# Shaping a minibinder against a universal stress protein

The surface at the centre of this story belongs to a universal stress protein from Bacillales. It takes in the last strand of the chain and a neighbouring helical stretch, where hydrophobic and charged side chains lie close together.

Target sequence: MEYKNIVVAVDGSKAAEKAFSKSLDIAKRNTARLILAHVVDSRTFSTAEAYDRSLSERAETYAKELLDDYVAQAEAAGLTDIIRCIEYGSPKVKIAKEIAGNFEADLIICGATGMNAVERFLIGSVSESITRYASCDVLVIR

Starting minibinder, 78 residues: EEYLYRPDDPDSLPPPVEFDEEGDPVQFLIRLGMSEEDARRFAEAHRRSADPSAPLEERRRLYFEQLDLAEDVRRQLQ

This is the structural model for those sequences.
Amino acid sequence: MEYKNIVVAVDGSKAAEKAFSKSLDIAKRNTARLILAHVVDSRTFSTAEAYDRSLSERAETYAKELLDDYVAQAEAAGLTDIIRCIEYGSPKVKIAKEIAGNFEADLIICGATGMNAVERFLIGSVSESITRYASCDVLVIR
Amino acid sequence: EEYLYRPDDPDSLPPPVEFDEEGDPVQFLIRLGMSEEDARRFAEAHRRSADPSAPLEERRRLYFEQLDLAEDVRRQLQ
């Protein structure tokens, strides 16, 4: 199958870096558009918005700098069709529904959650939610 | 490891849990921290979701029922 619009979910974690690296290879092989998606989790701001708007502004600044860095890496790898996407809300829902729909994604790439004594659970809560709600292929990277 | 999920192929989904080949699946799930009731429901849903004669929508529902039953255990370990 040839992919045309690939969404990769990124948050600066090591898991997201693995997913991003894989997305470069896949986007190059498919000559695909790569959508670098970051969702600022609104639950992080529920208390902060009551006390300090600067946390919301710092989170937005972080998201922009994170995506600039990923874009620079994608360009260095030879990709030319790259889209930045910052959304606010729940990553569990926004990626699979709103972002994937808006960009007509035929593939979503995301990282899995971390490792512990119960590694027998092979899918984390965010990637599970993406898998549950996505109408396109989902690649989960551990 | 990579898992490629395709919406029209329930066999493409990663197993929610890797069972030991020789153990009782219900006891395994209890050791992971599930209640006995949830472990029995999980194991039954697992068995039924693997039945290729069942409708795609039912197999998919059973897969996510397993994840729902395991939610508290997964949350404790994050």

All structures and outcomes came from computed predictions of the interface, and none was measured. Each design was built on the best so far, the parent, and compared with it.

## The helical face

We begin with V17I, in a binder loop. The starting design had no reliable placement, so the contacts of Val17 were unknown. The result was a large predicted gain, and this design became the parent. Ile17 only grazed the target's Glu128, which hardly explains so big a change.

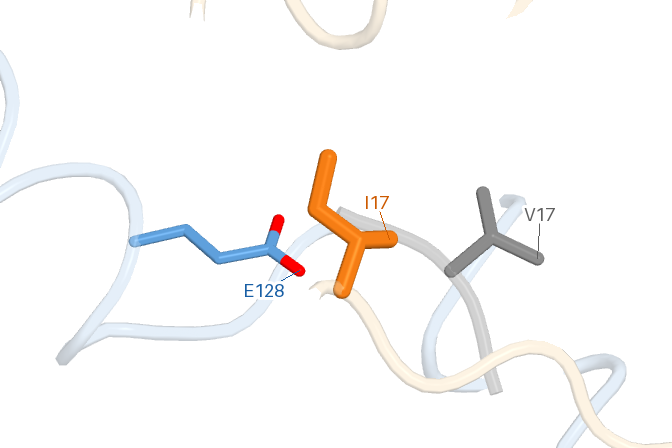
V17I near target Glu128, with the old binder overlaid on the new pose, the old side chain gray, the new one orange and the target blue. Throughout, dashed lines are the polar contacts of just the one model drawn; the text counts only contacts that most of the models share.

Next came L32Q in the binder's first helix, where leucine had rested against target Phe121 and Leu122. This design was predicted to bind better, and the mutation was kept. Gln32 brushed target Arg120 and Phe121, while binder Phe28 and Phe42 lost hydrophobic contacts. Perhaps a polar amide suited a partly exposed position.

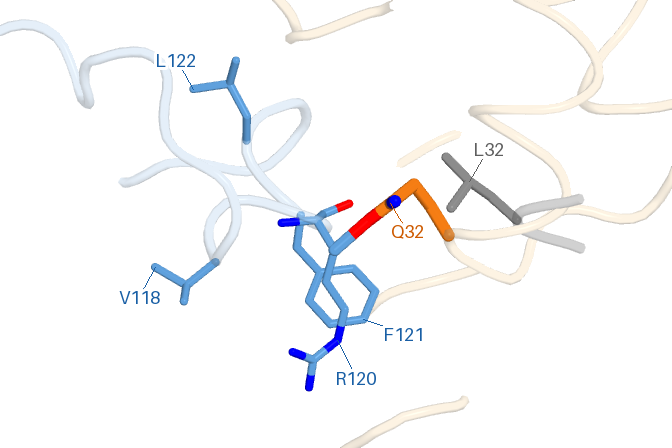
L32Q beside target Val118, Arg120, Phe121 and Leu122.

E57A and R74Y both changed the binder's third helix. Glu57 had no lasting contact, while Arg74 hydrogen-bonded to the backbone of target Gly124 and sat near the similarly charged Lys92. Predicted binding was essentially unchanged, so the parent stayed. Tyr74 lay against target Ile123 and Gly124, and relief from repulsion may have offset the lost bond.

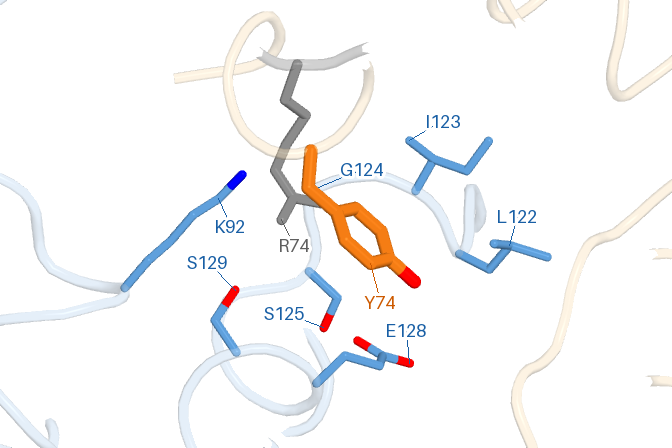
R74Y among target residues including Lys92, Ile123 and Gly124.

R74Y was then paired with D11N, replacing the same arginine and a loop aspartate that had no regular target partner. The prediction again came out level, and neither was kept. Tyr74 hydrogen-bonded to the backbone of target Ile123, and binder Glu71 formed a salt bridge with target Arg132, apparently an even trade.

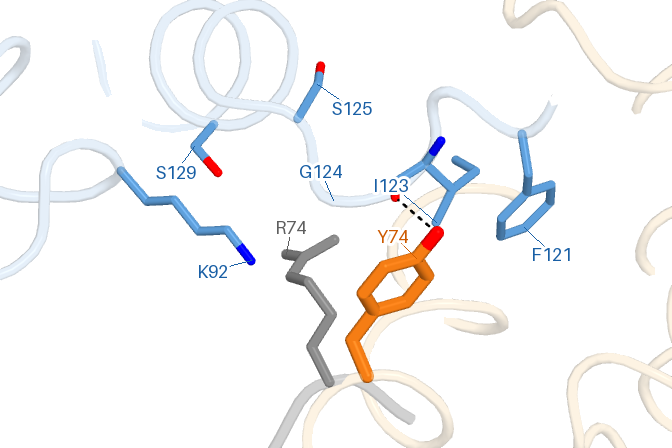
R74Y with target Lys92, Phe121, Ile123 and Gly124.

Another design combined R74Y with Q27A, at a first-helix glutamine that did not engage the target. It too was predicted to bind about as well as the parent, which remained. Tyr74 touched target Ile123, and binder Phe19 and Phe28 reached target Phe121. Extra contacts evidently did not guarantee an advantage.

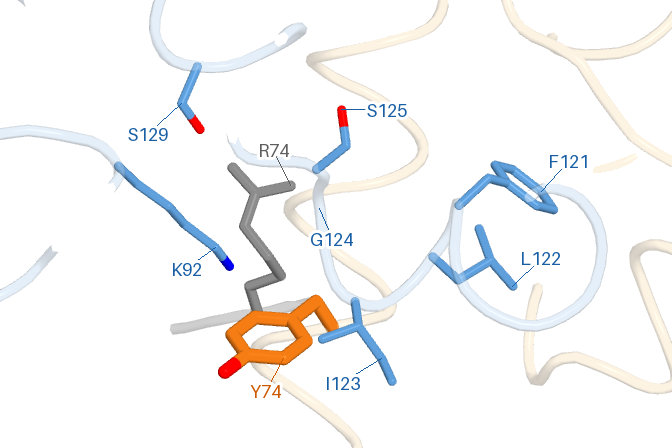
R74Y near target Lys92 and the stretch from Phe121 to Ser125.

## The strand pairing

E2Q and P7D took us to the binder's opening strand and the loop after it. Binder Glu2 had touched target Ile141 and formed a salt bridge with Lys22, while Pro7 had leaned on target Ser135 and Cys136. A large predicted loss followed, and the pair was dropped. The binder could no longer be placed reliably. Losing the charge pair, the proline's rigidity or both could have been responsible.

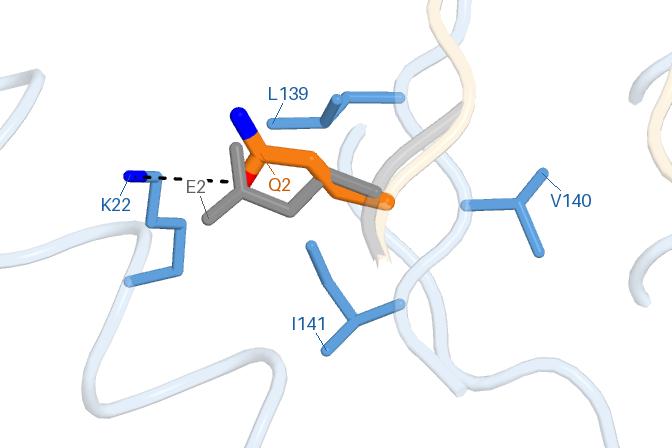
E2Q with target Lys22, Leu139, Val140 and Ile141.

Y3R replaced a strand tyrosine that paired with the backbone of target Val140 and lay against Arg142. The design was predicted to bind worse and was set aside. Arg3 kept the backbone bond but lost Arg142, plausibly because an aromatic ring makes a better neighbour for arginine than another positive charge does.

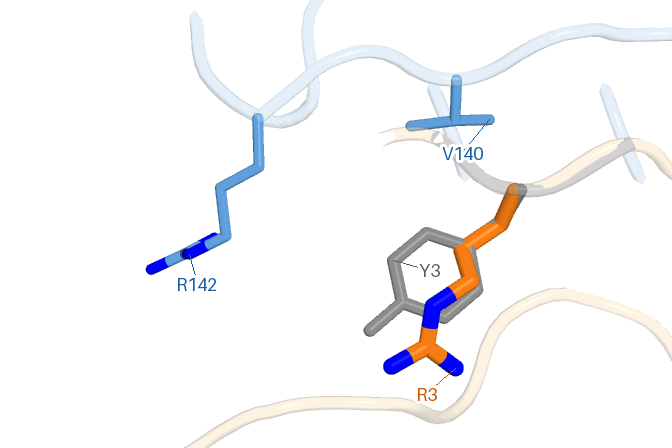
Y3R beside target Val140 and Arg142.

Further along the strand, Y5H changed a tyrosine that touched target Thr131 and shared a backbone hydrogen bond with Val138. The predicted loss was large, so tyrosine stayed. His5 retained both interactions, leaving no obvious cause, though its smaller, more polar ring may have fitted less well.

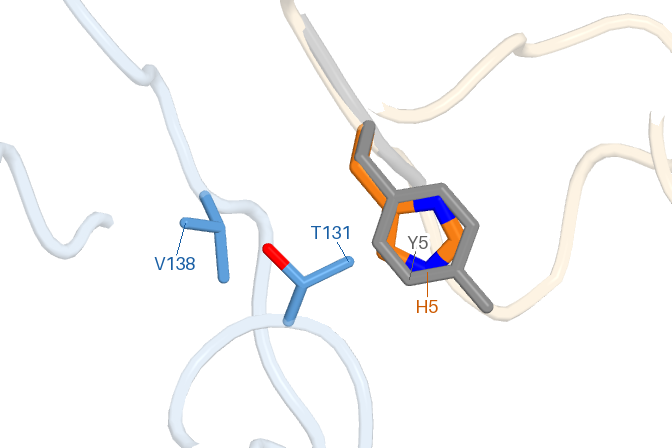
Y5H with target Thr131 and Val138.

## Around target Phe121 and along the strand

Q32E altered the binder glutamine that lightly touched target Arg120 and Phe121. This design was predicted to bind far worse and was discarded. Glu32 kept only a glancing contact with Arg120. Given the earlier leucine, the position seemed to prefer polarity without a negative charge, which may be costly beside a hydrophobic patch.

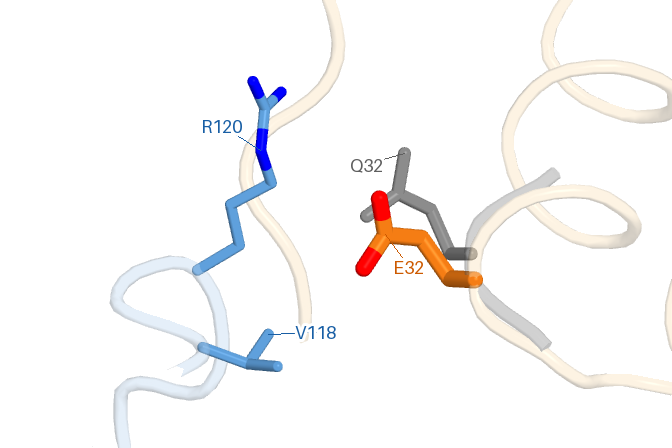
Q32E near target Val118 and Arg120, with the old binder overlaid on the new pose.

In the third helix, L56P and V73A arrived together. Leu56 had no consistent contact, and Val73 had touched target Phe121. The pair brought a predicted gain and joined the parent. Pro56 made no stable contact either, Ala73 met target Leu122, and binder Ile17, Phe19 and Phe28 gathered around target Phe121. The smaller alanine may have let the surfaces settle, but neither mutation was tested alone.

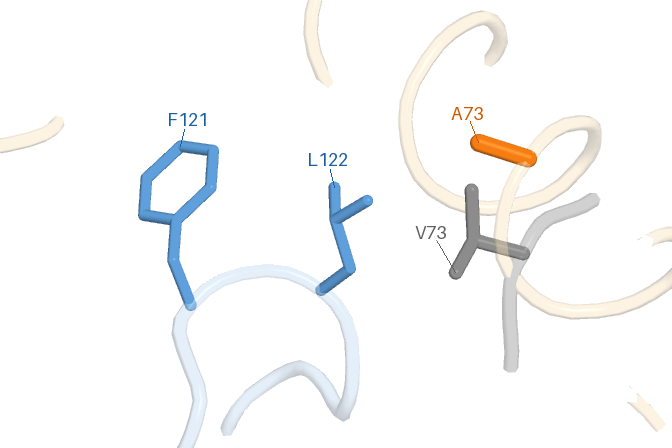
V73A beside target Phe121 and Leu122.

E2T and F42L followed. Binder Glu2 still contacted target Lys22 and Ile141, and in this parent Phe42, in the second helix, touched target Phe121. The design was predicted to bind better, so both were carried forward. Thr2 nestled against target Leu139 and Ile141, while Leu42 had no lasting contact. Threonine's liking for strands may have helped, although the credit cannot be divided. The Lys22 salt bridge was at least dispensable here.

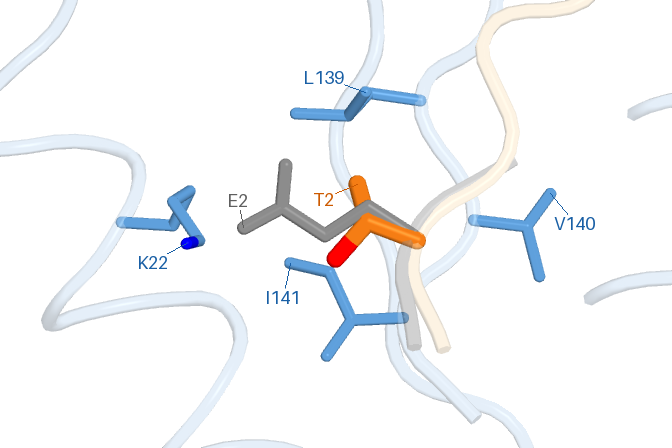
E2T with target Lys22, Leu139, Val140 and Ile141.

Then came L13E and R74I. Leu13, in a binder loop, had skimmed target Thr131. Arg74 by now hydrogen-bonded to the backbone of target Arg120 and Phe121 and lay along Phe121 to Ile123. The outcome was a large predicted loss, and the parent stood. The binder shifted, Glu13 lost touch, and Ile74 reached only Phe121. Isoleucine's side chain cannot donate hydrogen bonds, a possible cause, but the new glutamate may also have mattered.

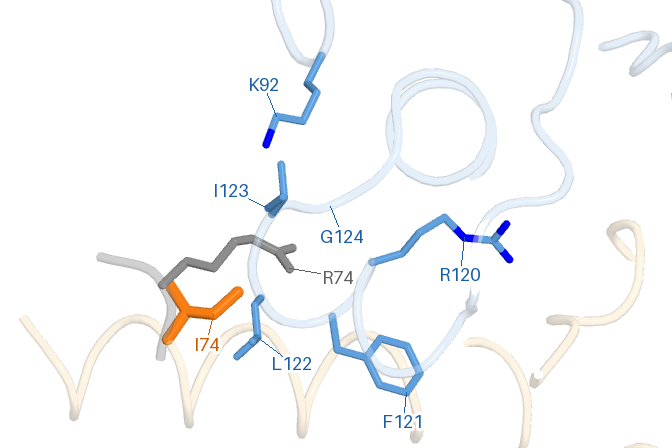
R74I with target Lys92 and the stretch from Arg120 to Gly124.

## From the strand to target Glu128

E1H changed the binder's first residue, whose backbone bonded to that of target Arg142. Predicted binding hardly moved, and the mutation was not retained. His1 made the same bond, suggesting that the main chain mattered most here.

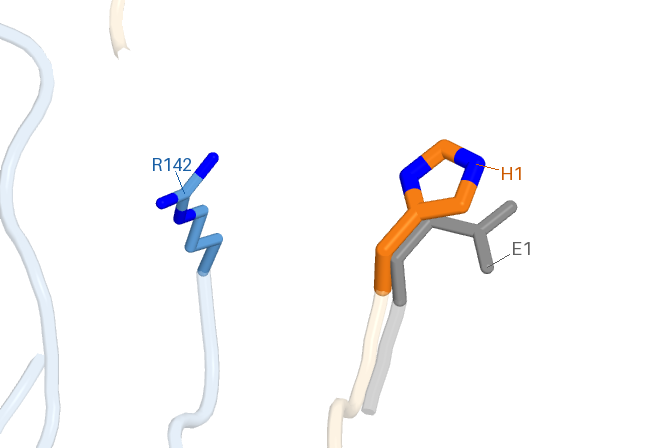
E1H beside target Arg142.

L13H and F19I altered binder loop residues with faint contacts, Leu13 to target Thr131 and Phe19 to target Ala117 and Arg120. Together they gave a predicted loss and were left behind. His13 found no steady partner, Ile19 touched target Asn116, and binder Tyr63 lost its hydrogen bond and packing with target Glu128. That indirect change may have contributed.

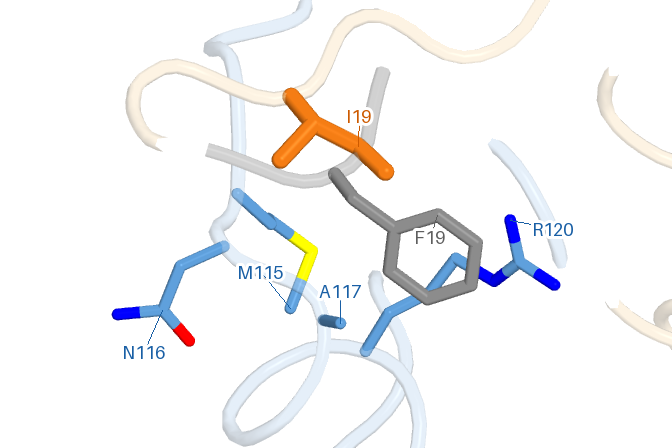
F19I near target Met115, Asn116, Ala117 and Arg120, with the old binder overlaid on the new pose.

Y5F removed the hydroxyl from binder Tyr5, which now touched both Thr131 and Val138 of the target. The design was predicted to bind worse, so tyrosine again remained. Phe5 kept Thr131 and the backbone bond but lost its packing against Val138. Taken with histidine, this suggested that both the full ring and its hydroxyl mattered, although no hydroxyl bond was seen.

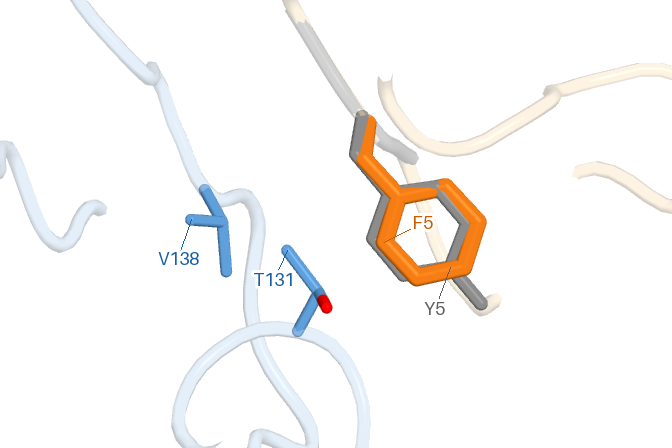
Y5F with target Thr131 and Val138.

L67R replaced a third-helix leucine that rested against target Glu128. It produced a large predicted loss and was rejected. No dependable placement remained. Although arginine could in principle pair with glutamate, this spot probably needed a compact nonpolar side chain.

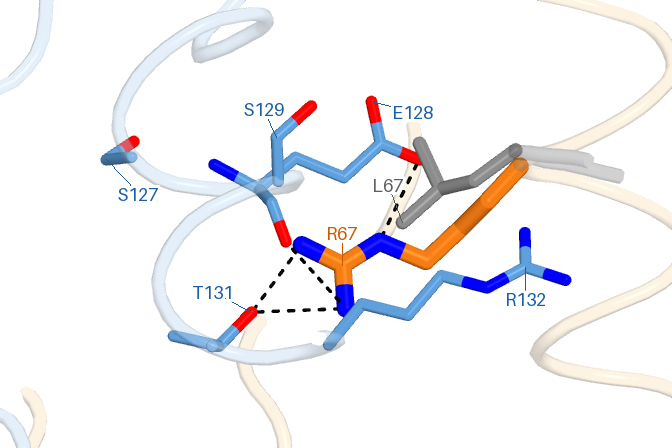
L67R among target residues including Glu128, Thr131 and Arg132.

## The whole interface

The best design carried E2T, V17I, L32Q, F42L, L56P and V73A. It was predicted to bind far better than the start, with a confidently modelled interface.

Final sequence: ETYLYRPDDPDSLPPPIEFDEEGDPVQFLIRQGMSEEDARRLAEAHRRSADPSAPPEERRRLYFEQLDLAEDARRQLQ

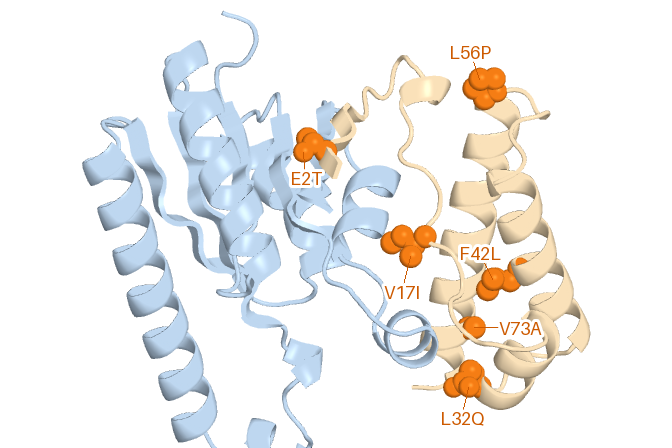
The final complex, with the target pale blue, the binder pale orange and side chains that differ from the start as orange spheres.

So what did this target want? The predictions favored a binder strand whose positions 1, 3 and 5 paired with the backbone of target Arg142, Val140 and Val138, with threonine at 2, tyrosines at 3 and 5, and Pro7 just beyond. Around target Phe121, they favored a largely hydrophobic cluster of binder Leu29, Met34, Ala73 and Leu77, joined by neutral Gln32 and by Arg74 bonding to the target backbone. Against target Glu128, they favored nonpolar Ile17 and Leu67 alongside hydrogen-bonding Tyr63. Salt bridges, never tested directly, linked binder Arg6 to target Glu2 and Asp137, binder Asp68 to target Arg132, and binder Glu71 to target Lys92.

The predictions argued against arginine at binder positions 3 or 67, glutamate at 32, and histidine or phenylalanine at 5. They also disfavored E2Q with P7D, L13E with R74I, and L13H with F19I, though only as pairs.